# Single substitutions in a minibinder against DHX8

The target was the ATP-dependent RNA helicase DHX8 from Dikarya.

Target sequence: MTKTPSTTTPYRQIRAKYDDETITVYQAYSESIATAAVSSQKLSSSPDFSYNRMTWIKPSFCWMMYRSGYAQKDSRQTHILALTMTHAHFRELLMQAAVTNGTALSAEDRKKDVRVQWDPERGPGLEERAYRSLQVGIGRGMSKKWVEEWVLGIEDVTEMARKLKEAVDGAKERREKLGVEELVKMGCLPEERVYEVDGELRGALKMDETGH

Starting minibinder sequence: SLADEFEDAEDLWQLSRAIHNGEAEEFTRKFAKRHGLEKRVEGVNFSKMSYDQLQELGLKLLAEAREREQ

A model of the two together, with the target as the first chain:
């Protein structure tokens, strides 16, 4: 049984890979941090890691590809990690957020340890979408909780990023356009879908605002 | 530390976002220009800097900008 589809695309939406227990988010790291993190299942295992850094996570794989250049643009971002956390912890994280979007924050919002930024979503070839996707900033005061309590699993998905770029480049050479469904079947993209949130969280994230 | 002094500063949050998004050079040069500090970053090779070096440069610029406003 299918739900009646929406007639409009929400301006601010979360699309993610998730199951009944967890949501997946992405971060890019250097080889030393990523390799140690995967081996130990703990982000902080490399001596190159620091708890004294604010960090940012993204549910959108293609947004991560855009910023990292398919993990090929920046020596600090050569590996893509898929990180899982529970739905309850993701909600708890987001409920603490100030929504920034480049505007000045109130004094009250500046005290919050979490930031949310809505940025243009990207497609597999890095093409800009008309809707926004989520970035979540995690403050230094929450870094230990994030690493030690909320990250449940760590997977290196750098090869998926490489396969995606190869597929996109190949399709471009053949003057073809590969759809998202086909790329998922090829192992080049995770299967992402709309991630629904309750009304309280929706309000906290300002998901009904257009941002114009 | 400088990071501790500016923990609540929105500029530190946006610097962190810029580093994580591969935009540290653009952000840092724009910030420096806004505060008349372009010369502090004129010869900097951002592609060779670690996260910690990028953060330290940004924090030094933020501290200098705040001092000038007094």
């Amino acid at each position: 049984m299918t739900k009646t589809p929406s007639t409009t695309t929400p301006y601010r939406q979360i699309r993610a890979k998730y199951d009944d227990e967890t949501i997946t988010v992405y971060q890019a790291y250097s080889e030393s941090i990523a390799t140690a993190a995967v081996s130990s299942q703990k982000l902080s295992s490399s001596p190159d890691f620091s708890y004294n850094r604010m960090t940012w996570i993204k549910p959108s794989f293609c947004w991560m590809m855009y910023r990292s250049g398919y993990a090929q643009k920046d020596s600090r971002q050569t590996h893509i990690l898929a990180l899982t956390m529970t739905h309850a912890h993701f909600r708890e994280l987001l409920m603490q957020a100030a929504v920034t979007n480049g505007t000045a924050l109130s004094a009250e919002d500046r005290k919050k340890d979490v930031r949310v930024q809505w940025d243009p979503e990207r497609g597999p070839g890095l093409e800009e979408r008309a809707y926004r996707s989520l970035q979540v900033g995690i403050g230094r005061g929450m870094s230990k909780k994030w690493v030690e309590e909320w990250v449940l699993g760590i997977e290196d998905v750098t090869e998926m990023a490489r396969k995606l770029k190869e597929a996109v480049d190949g399709a471009k050479e053949r003057r073809e356009k590969l759809g998202v469904e086909e790329l998922v079947k090829m192992g080049c993209l995770p299967e992402e879908r709309v991630y629904e949130v309750d009304g309280e969280l929706r309000g906290a994230l300002k998901m009904d605002e257009t941002g114009h | 530390s400088l990071a501790d002094e500016f923990e609540d500063a929105e500029d530190l949050w946006q610097l962190s976002r810029a580093i994580h998004n591969g935009e540290a050079e653009e952000f840092t040069r724009k910030f420096a220009k806004r505060h008349g500090l372009e010369k502090r970053v004129e010869g900097v090779n951002f592609s060779k800097m670690s996260y910690d070096q990028l953060q330290e440069l940004g924090l030094k610029l933020l501290a200098e900008a705040r001092e000038r406003e007094q």

All structures and binding effects described here were computed, and would need experiments to confirm them.

## 1. W13->Y

With W13->Y, predicted binding went down sharply. In the parent (the best design so far), this helix 2 tryptophan lay against target M54, D113, V114, R115, G137, I138 and G139. The variant could not be placed reliably on the target, suggesting that tyrosine's single ring could not cover the surface spanned by the larger indole. W13 was retained.

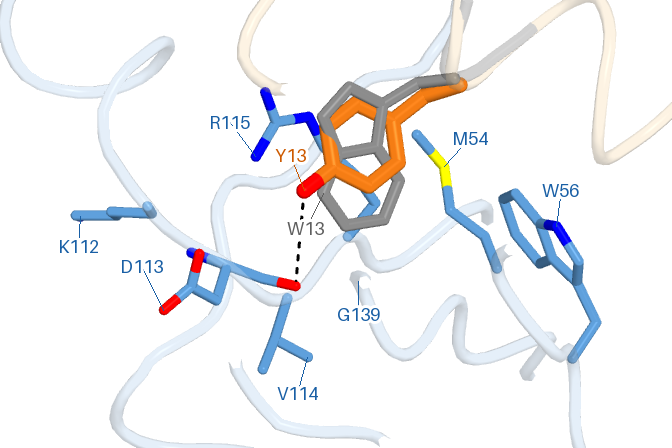
Binder W13->Y near target M54, W56, V114 and R115, with the old side chain in gray, the new one in orange and target residues in blue. The close-ups each come from a single predicted structure, whose polar contacts are dashed; only those that persist from model to model count as bonds in the text.

## 2. A3->E

A3->E left the binder about as potent as the parent in predicted binding. The backbone of A3, in helix 1, had hydrogen-bonded to target R140, whereas glutamate found no lasting partner. Binder D4 lost its salt bridge to R140, but binder F6 and W13 gained packing against target R110 and W56, respectively, and binder E7 no longer sat near the like-charged target D113. These changes may have offset one another, and the parent was kept.

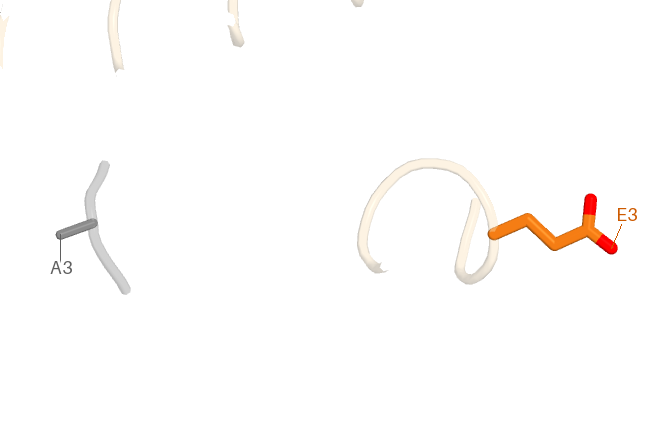
Binder A3->E, with the old binder laid onto the new pose and no target residue near enough to draw.

## 3. W13->Q

As a result of W13->Q, much of the predicted affinity was lost. No dependable binding arrangement emerged to replace the tryptophan's packing across target M54 and the neighbouring strands. A smaller, polar amide was probably a poor substitute for a broad aromatic face, and the substitution was dropped.

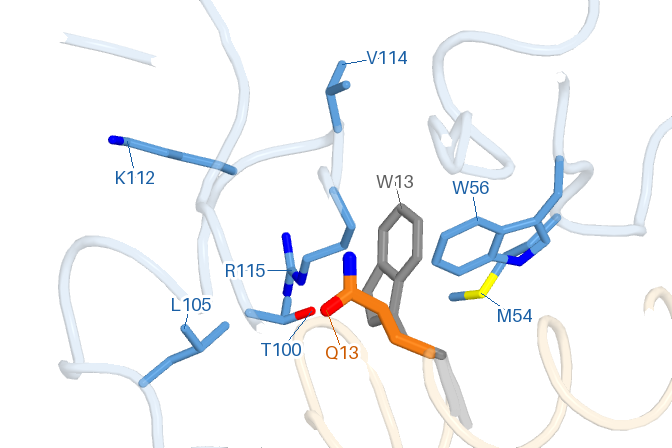
Binder W13->Q, laid onto the parent's pose, near target M54, W56, V114 and R115.

## 4. W13->M

Modelled binding fell steeply with W13->M. Methionine preserved nonpolar character, yet the binder's position on the target became uncertain. Together with the tyrosine and glutamine results, this implied that the patch around target V114 and R115 needed the size and flat shape of tryptophan. The parent was unchanged.

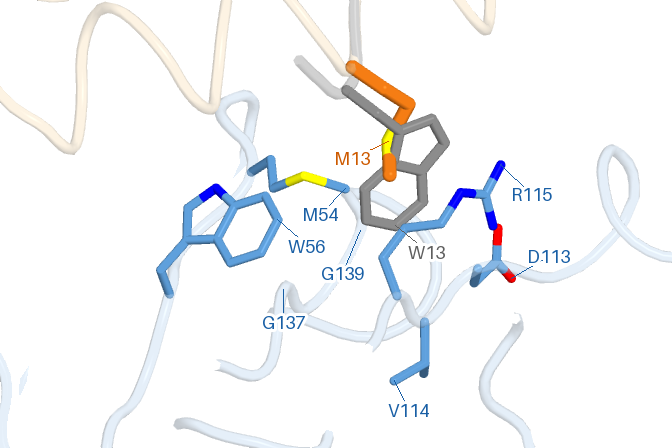
Binder W13->M among target M54, V114, R115, G137 and G139.

## 5. E23->S

E23->S was predicted to leave binding roughly as strong as in the parent. The helix 3 glutamate had formed a salt bridge with target R67, while the shorter serine made no persistent contact. That charge pair apparently contributed little on balance, as is common when water competes for both partners. Serine was not carried forward.

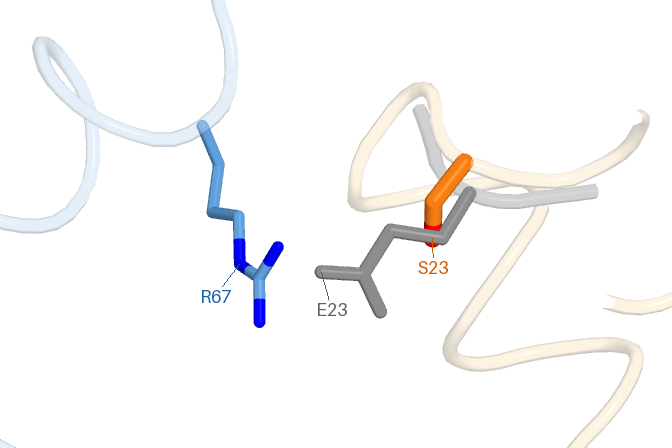
Binder E23->S beside target R67.

## 6. E10->L

Computed affinity was lost as a result of E10->L. The parent's glutamate, in helix 2, paired with target R115, but the leucine variant yielded no trustworthy complex. A nonpolar side chain may have been poorly suited to this charged neighbourhood, although no contacts were available to confirm it. E10 stayed.

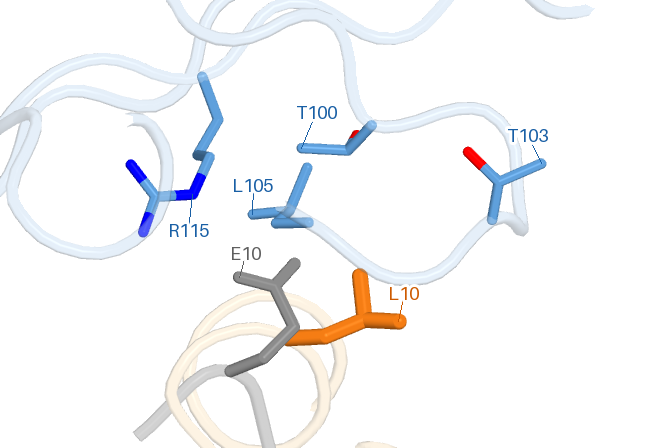
Binder E10->L near target T100, T103, L105 and R115.

## 7. L54->E

With L54->E, predicted binding went down. Binder L54, in helix 5, had rested against target R76, and the variant could not be docked with confidence. Although glutamate can pair with arginine, the result suggested that nonpolar packing against the arginine side chain mattered more here. The leucine was kept.

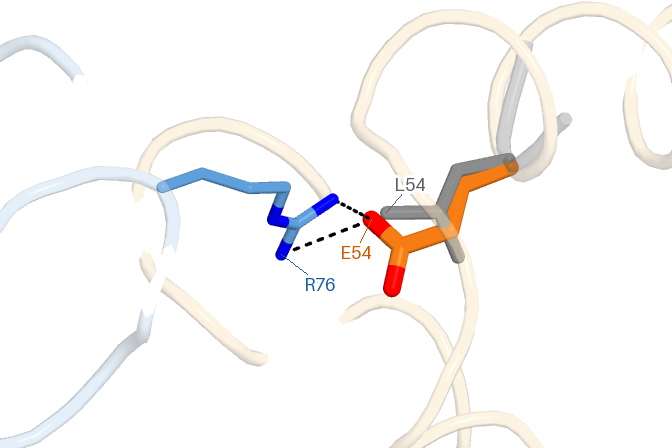
Binder L54->E beside target R76.

## 8. R17->M

R17->M rendered the binder about equal to the parent in expected binding strength. Methionine preserved this helix 2 position's packing against target W56 and Q117, while removing both a salt bridge to target D119 and a like-charge approach to target R67. Elsewhere, binder E23 gained a salt bridge to target K73, and binder W13 lost contact with target V114. The lost attraction and relieved repulsion may have roughly cancelled. The parent kept R17.

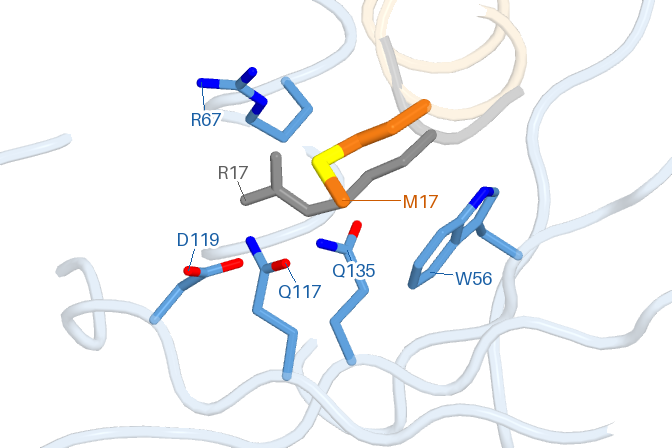
Binder R17->M among target W56, R67, Q117, D119 and Q135.

## 9. E10->K

As a result of E10->K, predicted affinity was neither clearly gained nor lost. Lysine gave up the salt bridge to target R115 and held no stable contact. Meanwhile, the backbone of binder G22 bonded to target Q77 and binder E23 paired with target K73, perhaps in compensation. Set beside the leucine result, this suggested that polarity at position 10 mattered more than the sign of the charge. Lysine was not adopted.

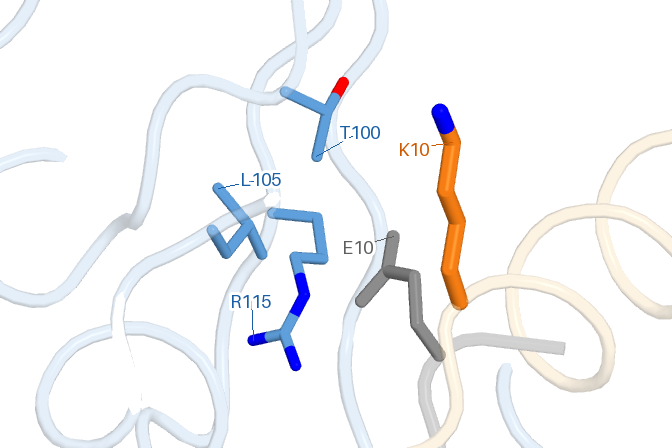
Binder E10->K near target T100, L105 and R115.

## 10. L12->Y

Modelled binding went up greatly with L12->Y. Both side chains at this helix 2 position lay against target M54, but new contacts appeared elsewhere: binder D8 met target R110, binder Q14 hydrogen-bonded to target Q117, and binder N21 reached target W63. Aromatic rings often pack well against methionine, and tyrosine may thereby have seated the whole helix more favorably. This variant became the parent.

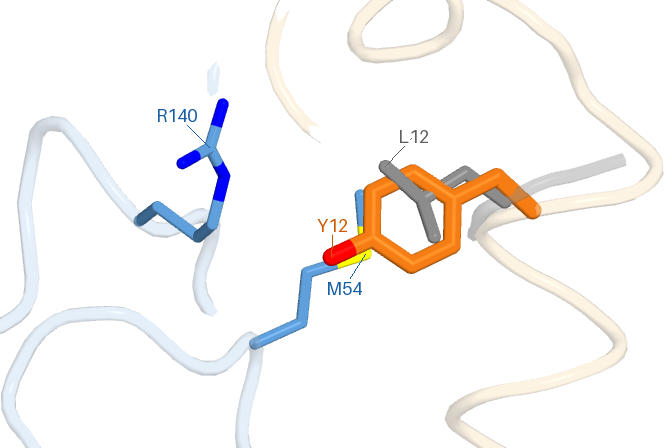
Binder L12->Y with target M54 and R140.

## 11. E10->F

E10->F was predicted to make the binder less potent than the new parent. Glutamate had packed against target T100 and paired with R115, whereas phenylalanine only grazed target G102 and T103. Binder W13 also lost its contact with target V114. As with leucine, a nonpolar group seemed to earn too little packing to make up for the lost polar side chain. The substitution was discarded.

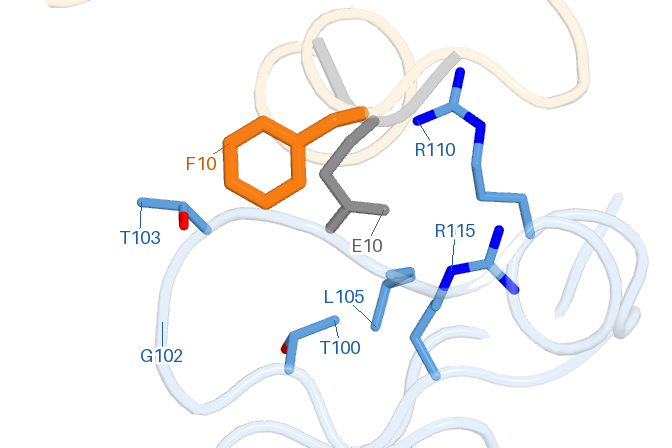
Binder E10->F near target T100, G102, T103 and R115.

## 12. N21->Q

N21->Q resulted in a loss of computed affinity. At the end of helix 2, the asparagine had hydrogen-bonded to target K58 and Q135, packed against W63 and R67, and made a backbone hydrogen bond to K73. Glutamine kept only the R67 contact, and binder R17 stopped packing against target Q117. The extra methylene probably pushed the amide out of register with its partners, so N21 remained.

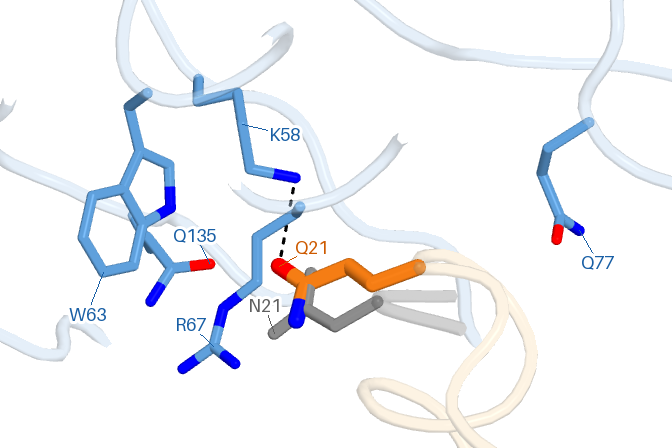
Binder N21->Q among target K58, W63, R67 and Q135.

## 13. Y51->L

With Y51->L, predicted binding went up. The helix 5 tyrosine had leaned on target R53 and hydrogen-bonded to the backbone of target M54. Leucine gave up that bond but packed against both R53 and R76 of the target. Binder H20 gained a hydrogen bond to target T55, while binder N21 lost contact with target W63. A better fit against the two arginines plausibly outweighed the losses, and the variant, still carrying Y12, became the parent.

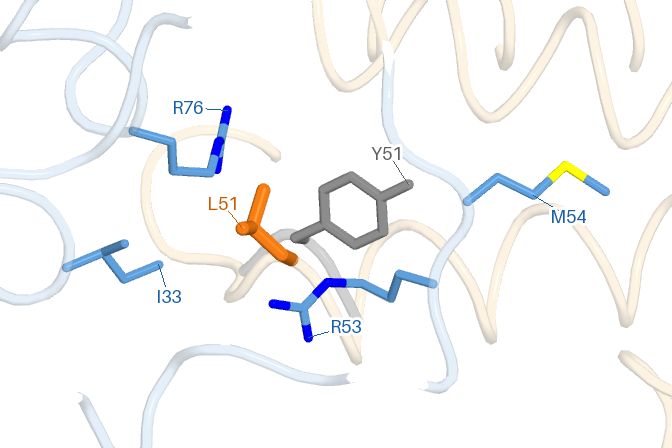
Binder Y51->L with target I33, R53, M54 and R76.

## 14. R17->E

R17->E rendered the binder less potent than the parent in modelled binding. Glutamate still touched target W56, formed a salt bridge with R67 and hydrogen-bonded to Q117 and Q135, but it placed a negative charge near target D119, arginine's former partner. Binder W13 gained packing against target W56, while binder D8 lost its contact with target K111 and binder Q14 its bond to Q117. Repulsion from D119, which neutral methionine had avoided, may have combined with these losses to outweigh the new bonds. R17 was retained.

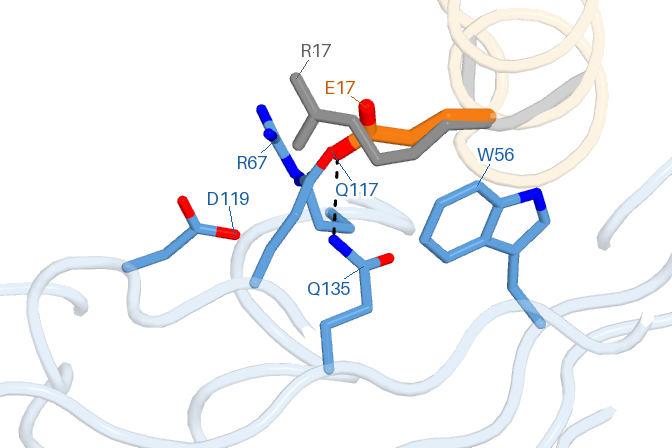
Binder R17->E among target W56, R67, Q117, D119 and Q135.

## 15. Q55->R

As a result of Q55->R, a large amount of predicted affinity was lost. The helix 5 glutamine had hydrogen-bonded to the backbone of target N52 and packed against target R53, whereas arginine only brushed them. Its greater length and its positive charge beside R53 were likely causes. The parent stood.

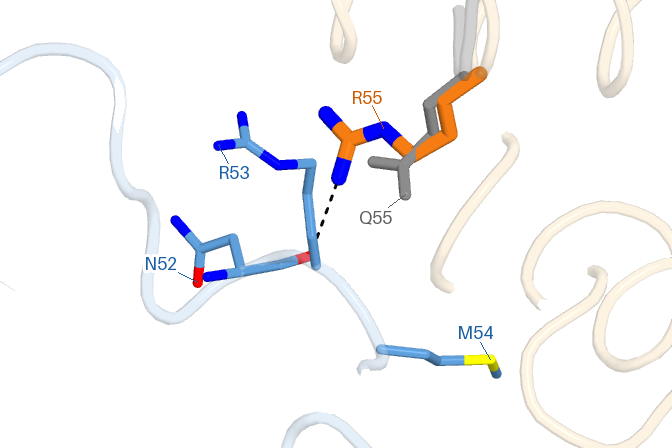
Binder Q55->R near target N52, R53 and M54.

## The best design and the target's preferences

The best design combined L12->Y from round 10 with Y51->L from round 13. Its interface was modelled with confidence, and it was predicted to bind far better than the starting design.

Final sequence: SLADEFEDAEDYWQLSRAIHNGEAEEFTRKFAKRHGLEKRVEGVNFSKMSLDQLQELGLKLLAEAREREQ

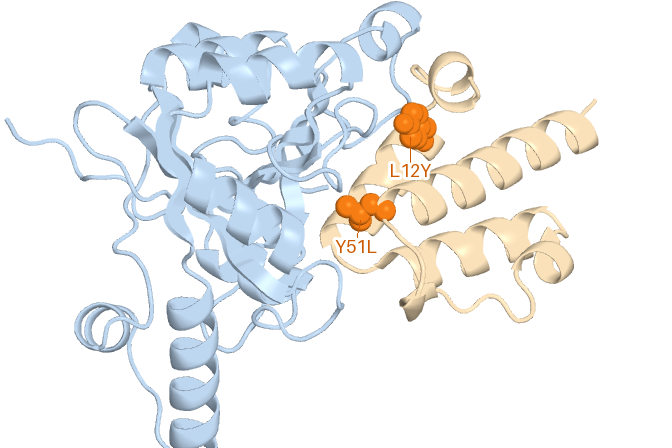
The whole final complex, with the target in pale blue, the binder in pale orange and the substituted side chains, Y12 and L51, as orange spheres.

The predictions favored an interface carried by binder helices 2 and 5. On helix 2, they favored tryptophan at position 13 across the target's strands, tyrosine at 12 against target M54, and asparagine at 21 to meet target K58 and Q135. Position 17 accepted arginine or methionine against target W56 and Q117, and position 10 accepted either charge. On helix 5, they favored leucines at 51 and 54 against the target's R53 and R76 patch, and glutamine at 55 to reach the backbone of target N52. Binder positions 3 and 23 each tolerated the one substitution tried.

By the same predictions, the changes to avoid in the binder were a smaller side chain at 13, a longer amide at 21, a nonpolar residue at 10, glutamate at 17 or 54, and arginine at 55. Although the target site was rich in arginines, the predictions favored well-fitted packing and hydrogen bonds over added negative charge.